# Exploring a minibinder's interface with dihydrofolate reductase

A tryptophan in a surface loop marks this site on dihydrofolate reductase from Rhodobacterales, with a proline from the same loop and a histidine from a neighbouring helix nearby. Our starting design is a helical minibinder of 92 residues. Nothing here rests on measurement: every structure and every outcome is a prediction.

Target sequence: MDQSGAHFTLTVATSRNGLIARATDDAPQTWASPEEQALFFRDVEAADWAIMGRNTHLAADKPTRRRIIFSSRTNGWQRPTQLWRDPTALTPDDLAQQVKHLRPLQNGLILGGTRVHDWFLKHNAIHRVHLTIEPVTFVNGLPVFTDQSGSDPLSIFTDRGFRVLSQTMLNDTGTQYFELAS

Starting binder sequence: DEELDKEILALFIKLHAMIMDMEDMVKSGDAKKNRKEFEKKAKDFKKLLKEYAKKVAEKAASGDDDEYVDVLKEIVKNFLKFYISAKLYLNS

Co-folded model of the target and the binder:
């Protein structure tokens, strides 16, 4: 099976004001709706590999899930399914090559945080977005992208050329769900 | 058991490095020039894979989660796919 040309989906939950976390150690499970969590686990199960930062990994340490963890301090396989790498000199194709003998990377799932999102954006490697907007507003928090302007979660993506494929209201409390494509 | 987990990881790291090395040999053309060396590396990989499988079976028998069994299955499948393709190329 050809492992080149991996397809990456960004799955992200935001507040109404475009923030993905209240602080570095804040996990979405503490504020995300049950409906978002169900879709998140669907995306995890469909993915060959999830890619995330150190803080995201440690906040929900799952020792048997296939993960690539971005870190400047830890490098190499720390578990048979968990590869830690400094992404600075790497490309998405490099990631695919490094994991292919365990599981070919065809469907990659991009998880948090902000700097991981920045890396995939820089490489033009975000092909789909699964955006959940929760009916909450954070006073302070972490952005979707370091250089994001404005606070509207949908505009953060559509201003970057992503187009809306679908929109769904997930529950009676106002959780909105969008699928976008690059 | 933390010690068994460390042993499994150490064997995995060796297996992964060996298959990457064999793939590099094929891509560079060295495997075609040095067919006996390539086949020796493949034989050594199979021996190490057997050792890895024994440790995975030991972990599974202790009643722990058997996700290591799923990892082992993927390694075997992907190695066979690589090796068969490499042999067809080297024989052409």
């Amino acid at each position: 099976m050809d492992q080149s040309g991996a397809h990456f989906t960004l799955t992200v939950a935001t507040s109404r004001n475009g923030l993905i976390a209240r602080a570095t150690d804040d996990a979405p499970q503490t504020w995300a709706s049950p409906e978002e969590q169900a879709l998140f686990f669907r995306d995890v199960e469909a993915a060959d590999w999830a890619i995330m930062g150190r803080n995201t990994h440690l906040a929900a340490d799952k020792p048997t899930r296939r993960r690539i963890i971005f870190s400047s301090r830890t490098n190499g396989w720390q578990r048979p399914t968990q590869l830690w790498r400094d992404p600075t000199a790497l490309t998405p194709d490099d990631l695919a090559q490094q994991v292919k003998h365990l599981r070919p990377l065809q469907n990659g799932l991009i998880l948090g945080g902000t700097r991981v999102h920045d890396w995939f954006l820089k490489h033009n490697a975000i092909h789909r977005v699964h955006l959940t907007i929760e009916p909450v507003t954070f006073v302070n928090g972490l952005p979707v992208f370091t250089d994001q302007s404005g606070s509207d979660p949908l505009s953060i993506f559509t201003d970057r050329g992503f187009r809306v494929l679908s929109q769904t209201m997930l529950n009676d409390t106002g959780t909105q769900y969008f699928e976008l494509a690059s | 058991d933390e010690e068994l987990d460390k042993e499994i990881l150490a064997l995995f790291i060796k297996l992964h490095a060996m298959i990457m090395d064999m793939e590099d040999m094929v891509k560079s053309g060295d495997a075609k020039k040095n067919r006996k060396e390539f086949e020796k590396k493949a034989k050594d990989f199979k021996k190490l894979l057997k050792e890895y499988a024994k440790k995975v079976a030991e972990k599974a028998a202790s009643g722990d989660d058997d996700e290591y069994v799923d990892v082992l299955k993927e390694i075997v499948k992907n190695f066979l796919k690589f090796y068969i393709s490499a042999k067809l190329y080297l024989n052409s």

The binder's first and third helices face the target's loop from Trp77 to Pro80 and its helix bearing Lys100, His101 and Leu102. Each variant makes one replacement in the best design so far, called the reference, and is compared with it.

## Glutamine in place of Leu9

Leu9, on the binder's first helix, rests against the target's Gln78 and Arg79. With glutamine here, predicted binding is weaker. No reliable pose emerges, but a polar amide is probably less suited than leucine to covering the carbon-rich parts of those residues.

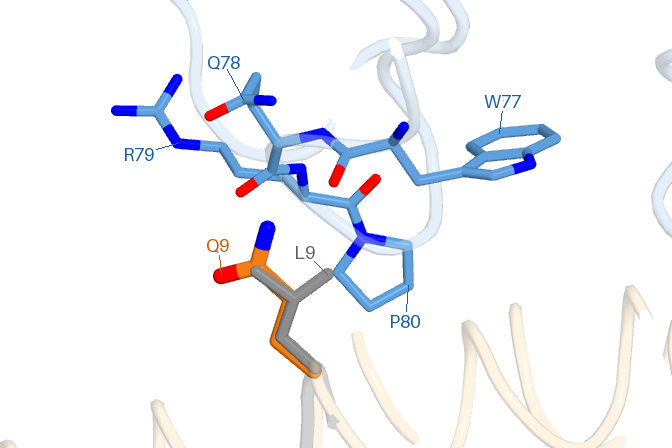
Glutamine (orange) in place of Leu9 (gray), laid onto the reference pose, with target residues Trp77 to Pro80 in blue. In every panel, a dashed line is a polar contact in that particular model; the description keeps to bonds found in a majority of the models.

## Isoleucine in place of Phe12

One turn along, the binder's Phe12 lies against the target's Trp77 and Pro80. The isoleucine variant ranks worse, and its position on the target is uncertain. Aromatic rings pair well with tryptophan and proline, so a branched side chain may be a poor substitute despite being hydrophobic.

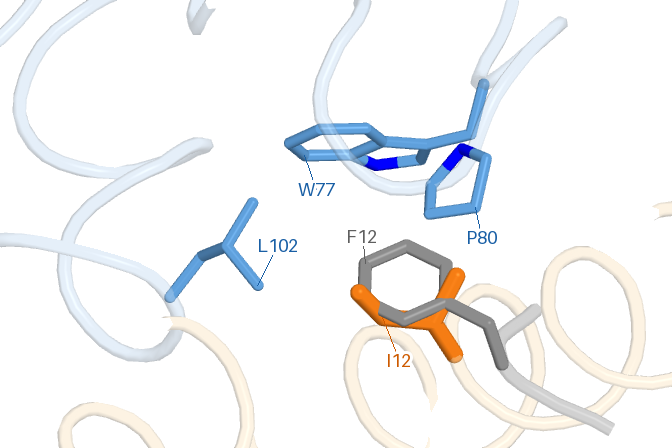
Isoleucine in place of Phe12, with the target's Trp77, Pro80 and Leu102.

## Isoleucine in place of Glu74

Glu74, on the binder's third helix, forms a salt bridge with the target's Arg103. Isoleucine here is disfavored by the calculation, which yields no dependable complex. It may give up the charge pairing without offering anything in return.

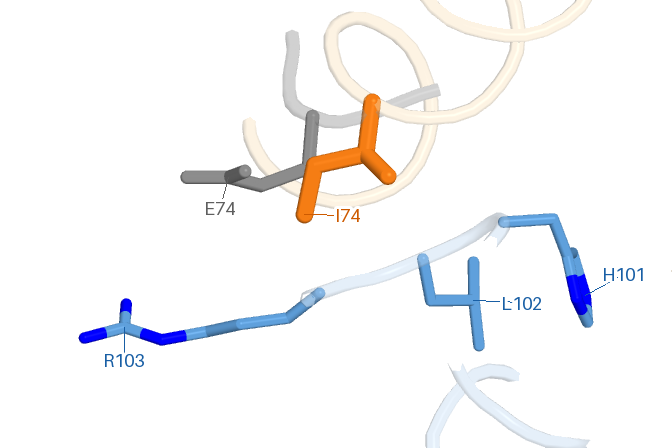
Isoleucine in place of Glu74, near the target's His101, Leu102 and Arg103.

## Tyrosine in place of Met20

Met20, on the binder's first helix, only grazes the target's Gln97 and His101. Tyrosine is predicted to diminish binding. With no trustworthy pose and so little original contact, the cause is unclear, though a rigid ring may fit less easily than flexible methionine.

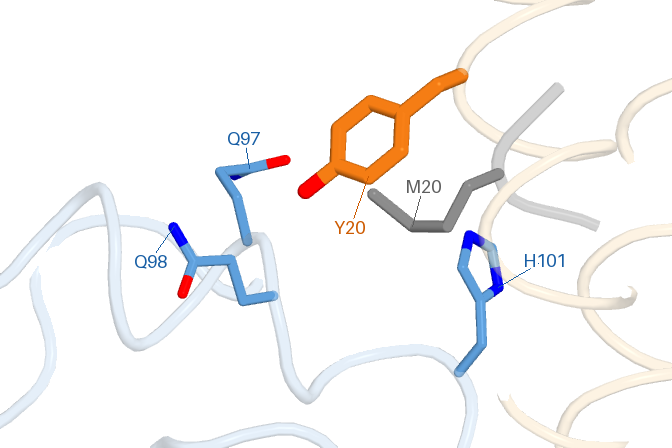
Tyrosine in place of Met20, laid onto the reference pose, with the target's Gln97, Gln98 and His101.

## Glutamate in place of Leu9

This replacement puts a negative charge where the binder's Leu9 meets the target's Gln78 and Arg79. The variant is predicted to bind worse and cannot be placed with confidence. A nearby arginine does not guarantee a salt bridge, and as with glutamine, lost nonpolar contact is the likely cost.

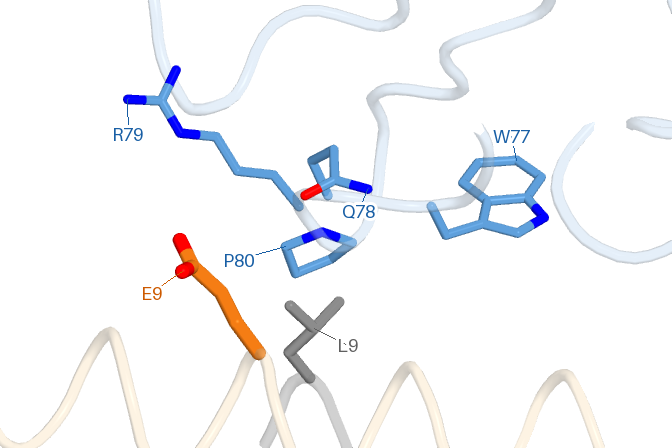
Glutamate in place of Leu9, beside target residues Trp77 to Pro80.

## Proline in place of Val71

Val71, within the binder's third helix, touches the target's Leu102. Proline ranks worse, leaving the binding geometry unresolved. Because proline lacks the backbone amide hydrogen that helices use for hydrogen bonding, it may distort this part of the binding face.

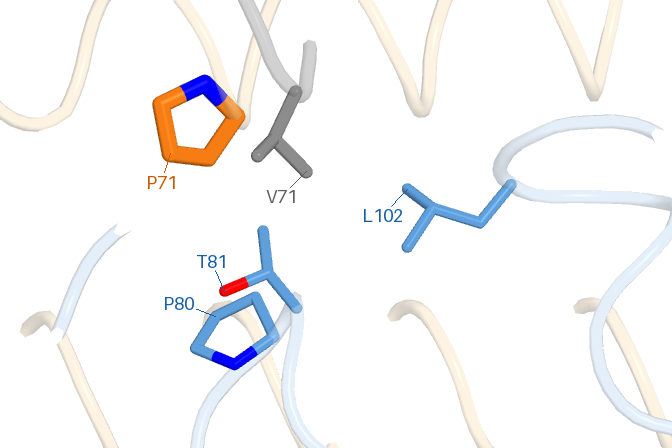
Proline in place of Val71, laid onto the reference pose, with the target's Pro80, Thr81 and Leu102.

## Glutamine in place of Ile19

Ile19, on the binder's first helix, leans on the target's His101. Predicted binding is weaker with glutamine, and no convincing pose is found. The histidine may need a compact nonpolar surface here, which a flexible amide supplies poorly.

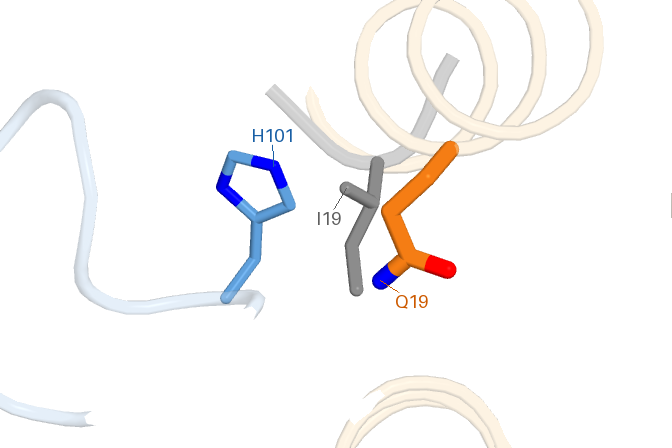
Glutamine in place of Ile19, next to the target's His101.

## Valine in place of Ile19

Valine shortens the binder's Ile19 by one carbon where it meets the target's His101. This variant ranks far better and becomes the reference. Val19 still rests on His101, while the binder's Asn78 loses its hydrogen bond to that residue's backbone. The contacts do not explain so large a gain, though the smaller side chain may let the helix settle more comfortably.

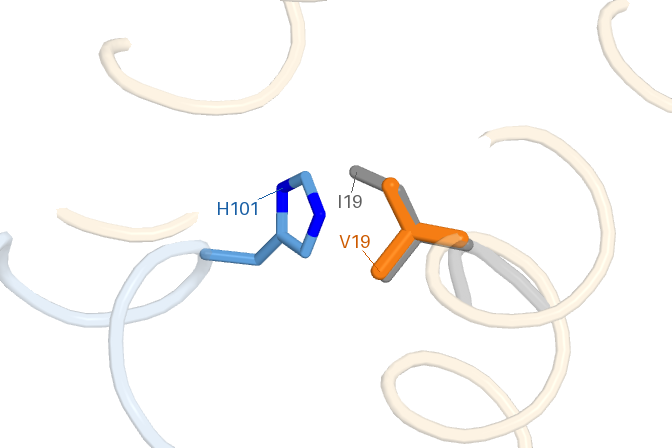
Valine in place of Ile19, next to the target's His101.

## Leucine in place of Glu23

Glu23, on the binder's first helix, makes a salt bridge with the target's Lys100 and a hydrogen bond to its His101. Leucine is predicted to bind far worse than the Val19 reference. The pose is uncertain, but leucine's side chain can make neither interaction, which probably accounts for the drop.

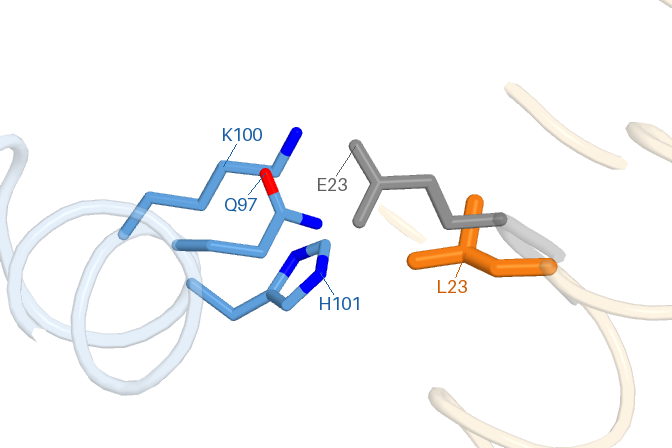
Leucine in place of Glu23, with the target's Gln97, Lys100 and His101.

## Glutamate in place of His16

His16, on the binder's first helix, lies against the target's Trp77 and hydrogen bonds to the backbone of its Gln98. The calculation strongly disfavors glutamate and gives no reliable arrangement. Histidine offers both a flat ring and a hydrogen bond donor, and losing either could matter.

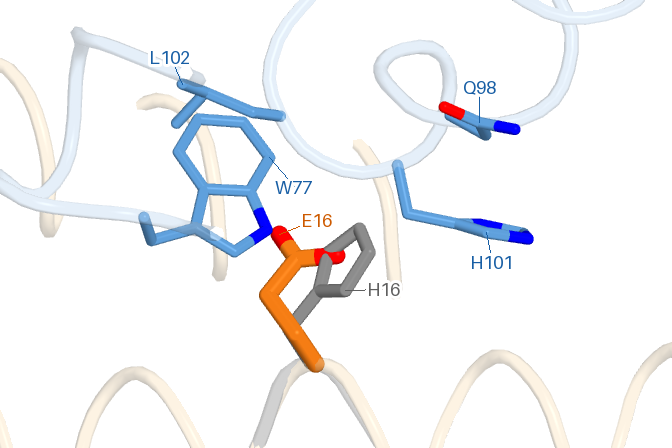
Glutamate in place of His16, laid onto the reference pose, with the target's Trp77, Gln98, His101 and Leu102.

## Lysine in place of Glu23

Lysine reverses the charge of the binder's Glu23, the partner of the target's Lys100 and His101. Predicted binding is far weaker, with no credible pose. Repulsion probably takes over from attraction, especially as the binder's Lys27 already lies near Lys100.

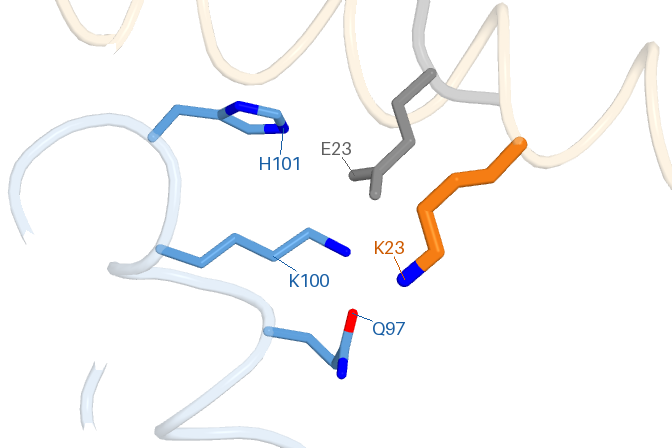
Lysine in place of Glu23, laid onto the reference pose, with the target's Gln97, Lys100 and His101.

## Lysine in place of Phe12

Here a flexible, charged chain replaces the binder's ring against the target's Trp77 and Pro80. The variant ranks far worse, and its contacts cannot be trusted. Together with the isoleucine result, this suggests that the patch prefers a broad nonpolar ring.

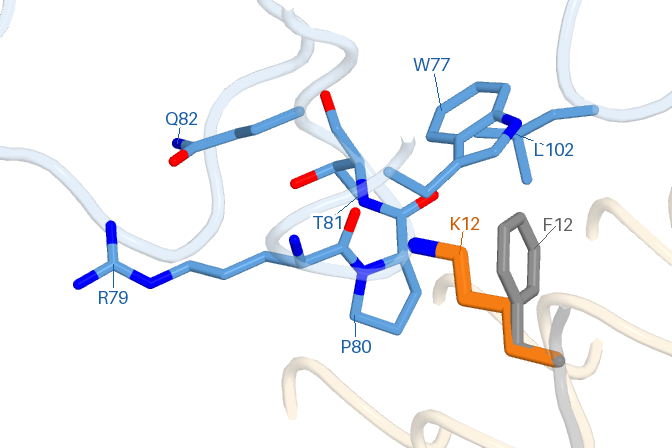
Lysine in place of Phe12, laid onto the reference pose, with target residues including Trp77, Pro80 and Leu102.

## Tyrosine in place of Glu74

In the current reference, the binder's Glu74 touches the target's Leu102 as well as pairing with its Arg103. Tyrosine is predicted to boost binding and joins Val19 in the reference.

Tyr74 only brushes those residues, but contacts shift elsewhere. The binder's Leu9 reaches the target's Pro80, while the binder's Tyr68 moves from Pro80 to the target's Pro63 and Thr64. The binder's Asn78 no longer rests on the target's His101. The salt bridge thus appears dispensable, and tyrosine may encourage a useful repositioning that isoleucine, tried before Val19 was present, does not.

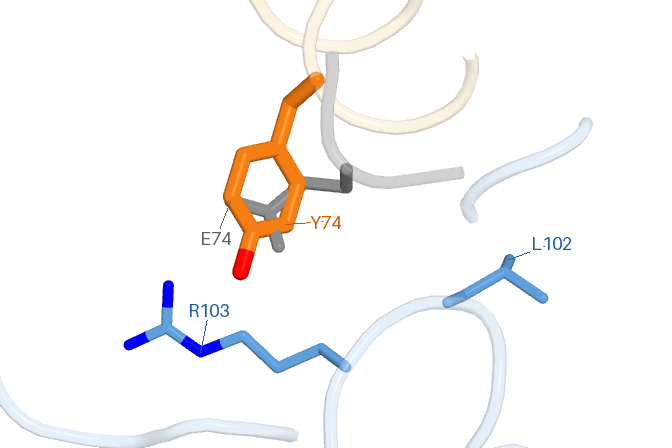
Tyrosine in place of Glu74, with the target's Leu102 and Arg103.

## Aspartate in place of Glu23

Aspartate shortens the binder's Glu23 while keeping a negative charge by the target's Lys100 and His101. The calculation favors it, so Asp23 is carried forward with Val19 and Tyr74.

Asp23 retains the salt bridge and hydrogen bond and also nestles against His101. Elsewhere, the binder's Val71 trades the target's Thr81 for Thr64, and the binder's Asn78 moves its hydrogen bond from the backbone of the target's Leu102 to that of His101. The shorter acid plausibly allows a closer fit.

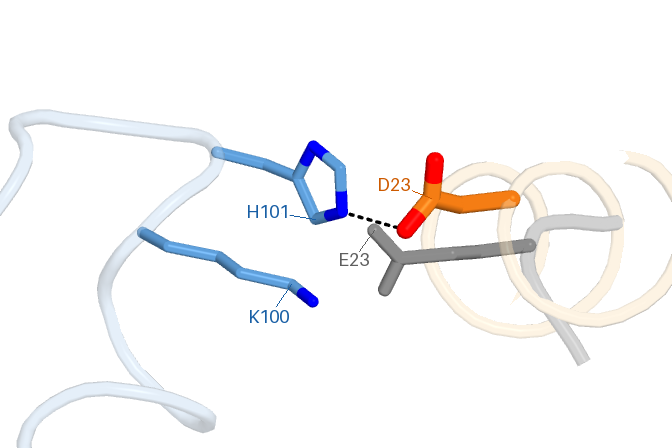
Aspartate in place of Glu23, with the target's Lys100 and His101.

## Tyrosine in place of Asn34

Asn34 sits in a binder loop and makes no persistent contact with the target. With tyrosine, predicted binding is essentially unchanged, and the reference keeps asparagine. Tyr34 also finds no steady partner, which probably explains the result, although the binder's Asn78 regains its hydrogen bond to the target's Leu102 backbone.

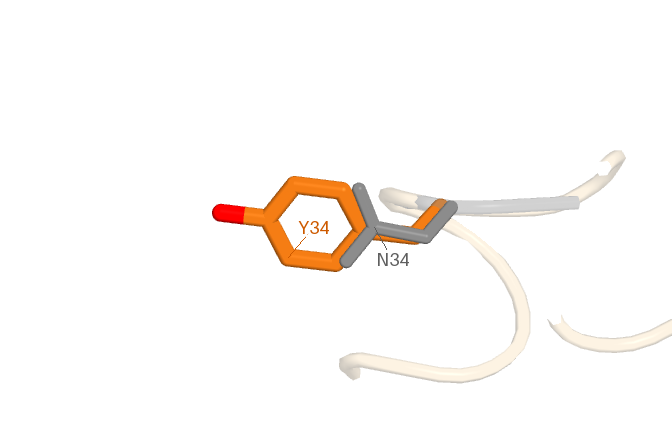
Tyrosine in place of Asn34, with no target residue close enough to draw.

## Tyrosine in place of Leu9

This variant sets an aromatic ring where the binder's Leu9 meets the target's Gln78 and Arg79. It is predicted to bind far worse, and no well-defined complex results. Tyrosine may be too bulky or too polar at its tip, which, alongside glutamine and glutamate, points to a preference for a medium-sized nonpolar side chain.

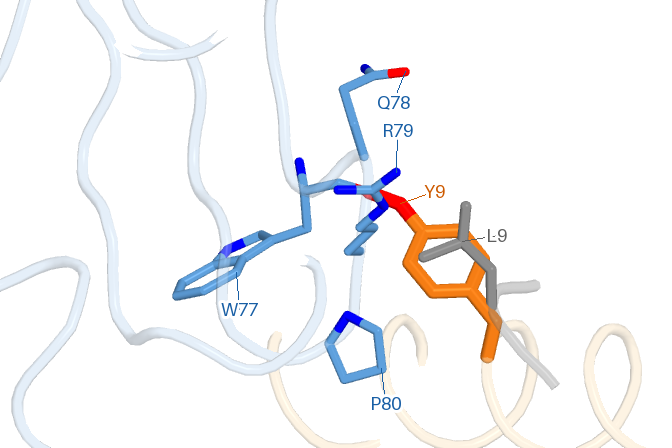
Tyrosine in place of Leu9, beside target residues Trp77 to Pro80.

## The resulting design

The best design has valine in place of Ile19, aspartate in place of Glu23 and tyrosine in place of Glu74. It ranks far better than the start, and its interface is predicted with confidence.

Final binder sequence: DEELDKEILALFIKLHAMVMDMDDMVKSGDAKKNRKEFEKKAKDFKKLLKEYAKKVAEKAASGDDDEYVDVLKYIVKNFLKFYISAKLYLNS

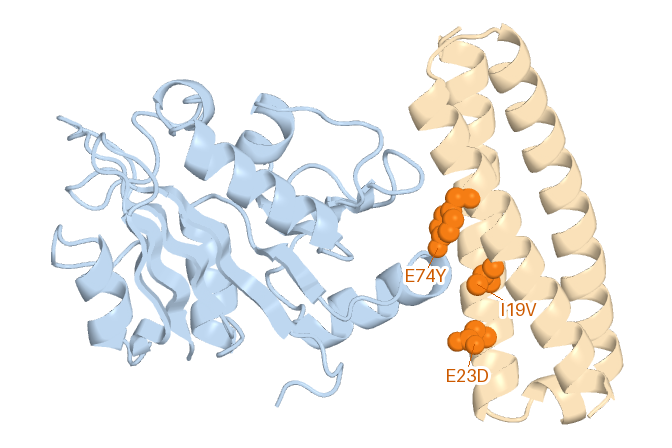
The whole final complex, with the target pale blue, the binder pale orange and the side chains that differ from the start as orange spheres.

## What this target wants from a binder

Along the binder's first helix, the predictions favor close matching of size and chemistry. Leucine at position 9 suits the target's Gln78 and Arg79, and phenylalanine at 12 covers its Trp77, Pro80 and Leu102. Histidine at 16 supplies ring contact with the target's Trp77 and hydrogen bonds to that residue and the Gln98 backbone. Around the target's His101, the preference is for a small nonpolar side chain at 19 and a short acid at 23 that also pairs with the target's Lys100.

On the third helix, the predictions favor valine over proline at 71, beside the target's Thr64, and tyrosine at 74, which in the final model hydrogen bonds to the target's Leu102 backbone. The binder's Leu72 and Ile75 meet the target's Pro80, while its Phe79 and Phe82 meet the target's Leu102 and His101 respectively, though no variant tests these positions.

The calculations advise against polar or bulky residues at binder position 9, removing the rings at 12 and 16, glutamine at 19, tyrosine at 20, proline at 71 and isoleucine at 74. At position 23 they favor keeping the negative charge and avoiding a nonpolar or positive side chain.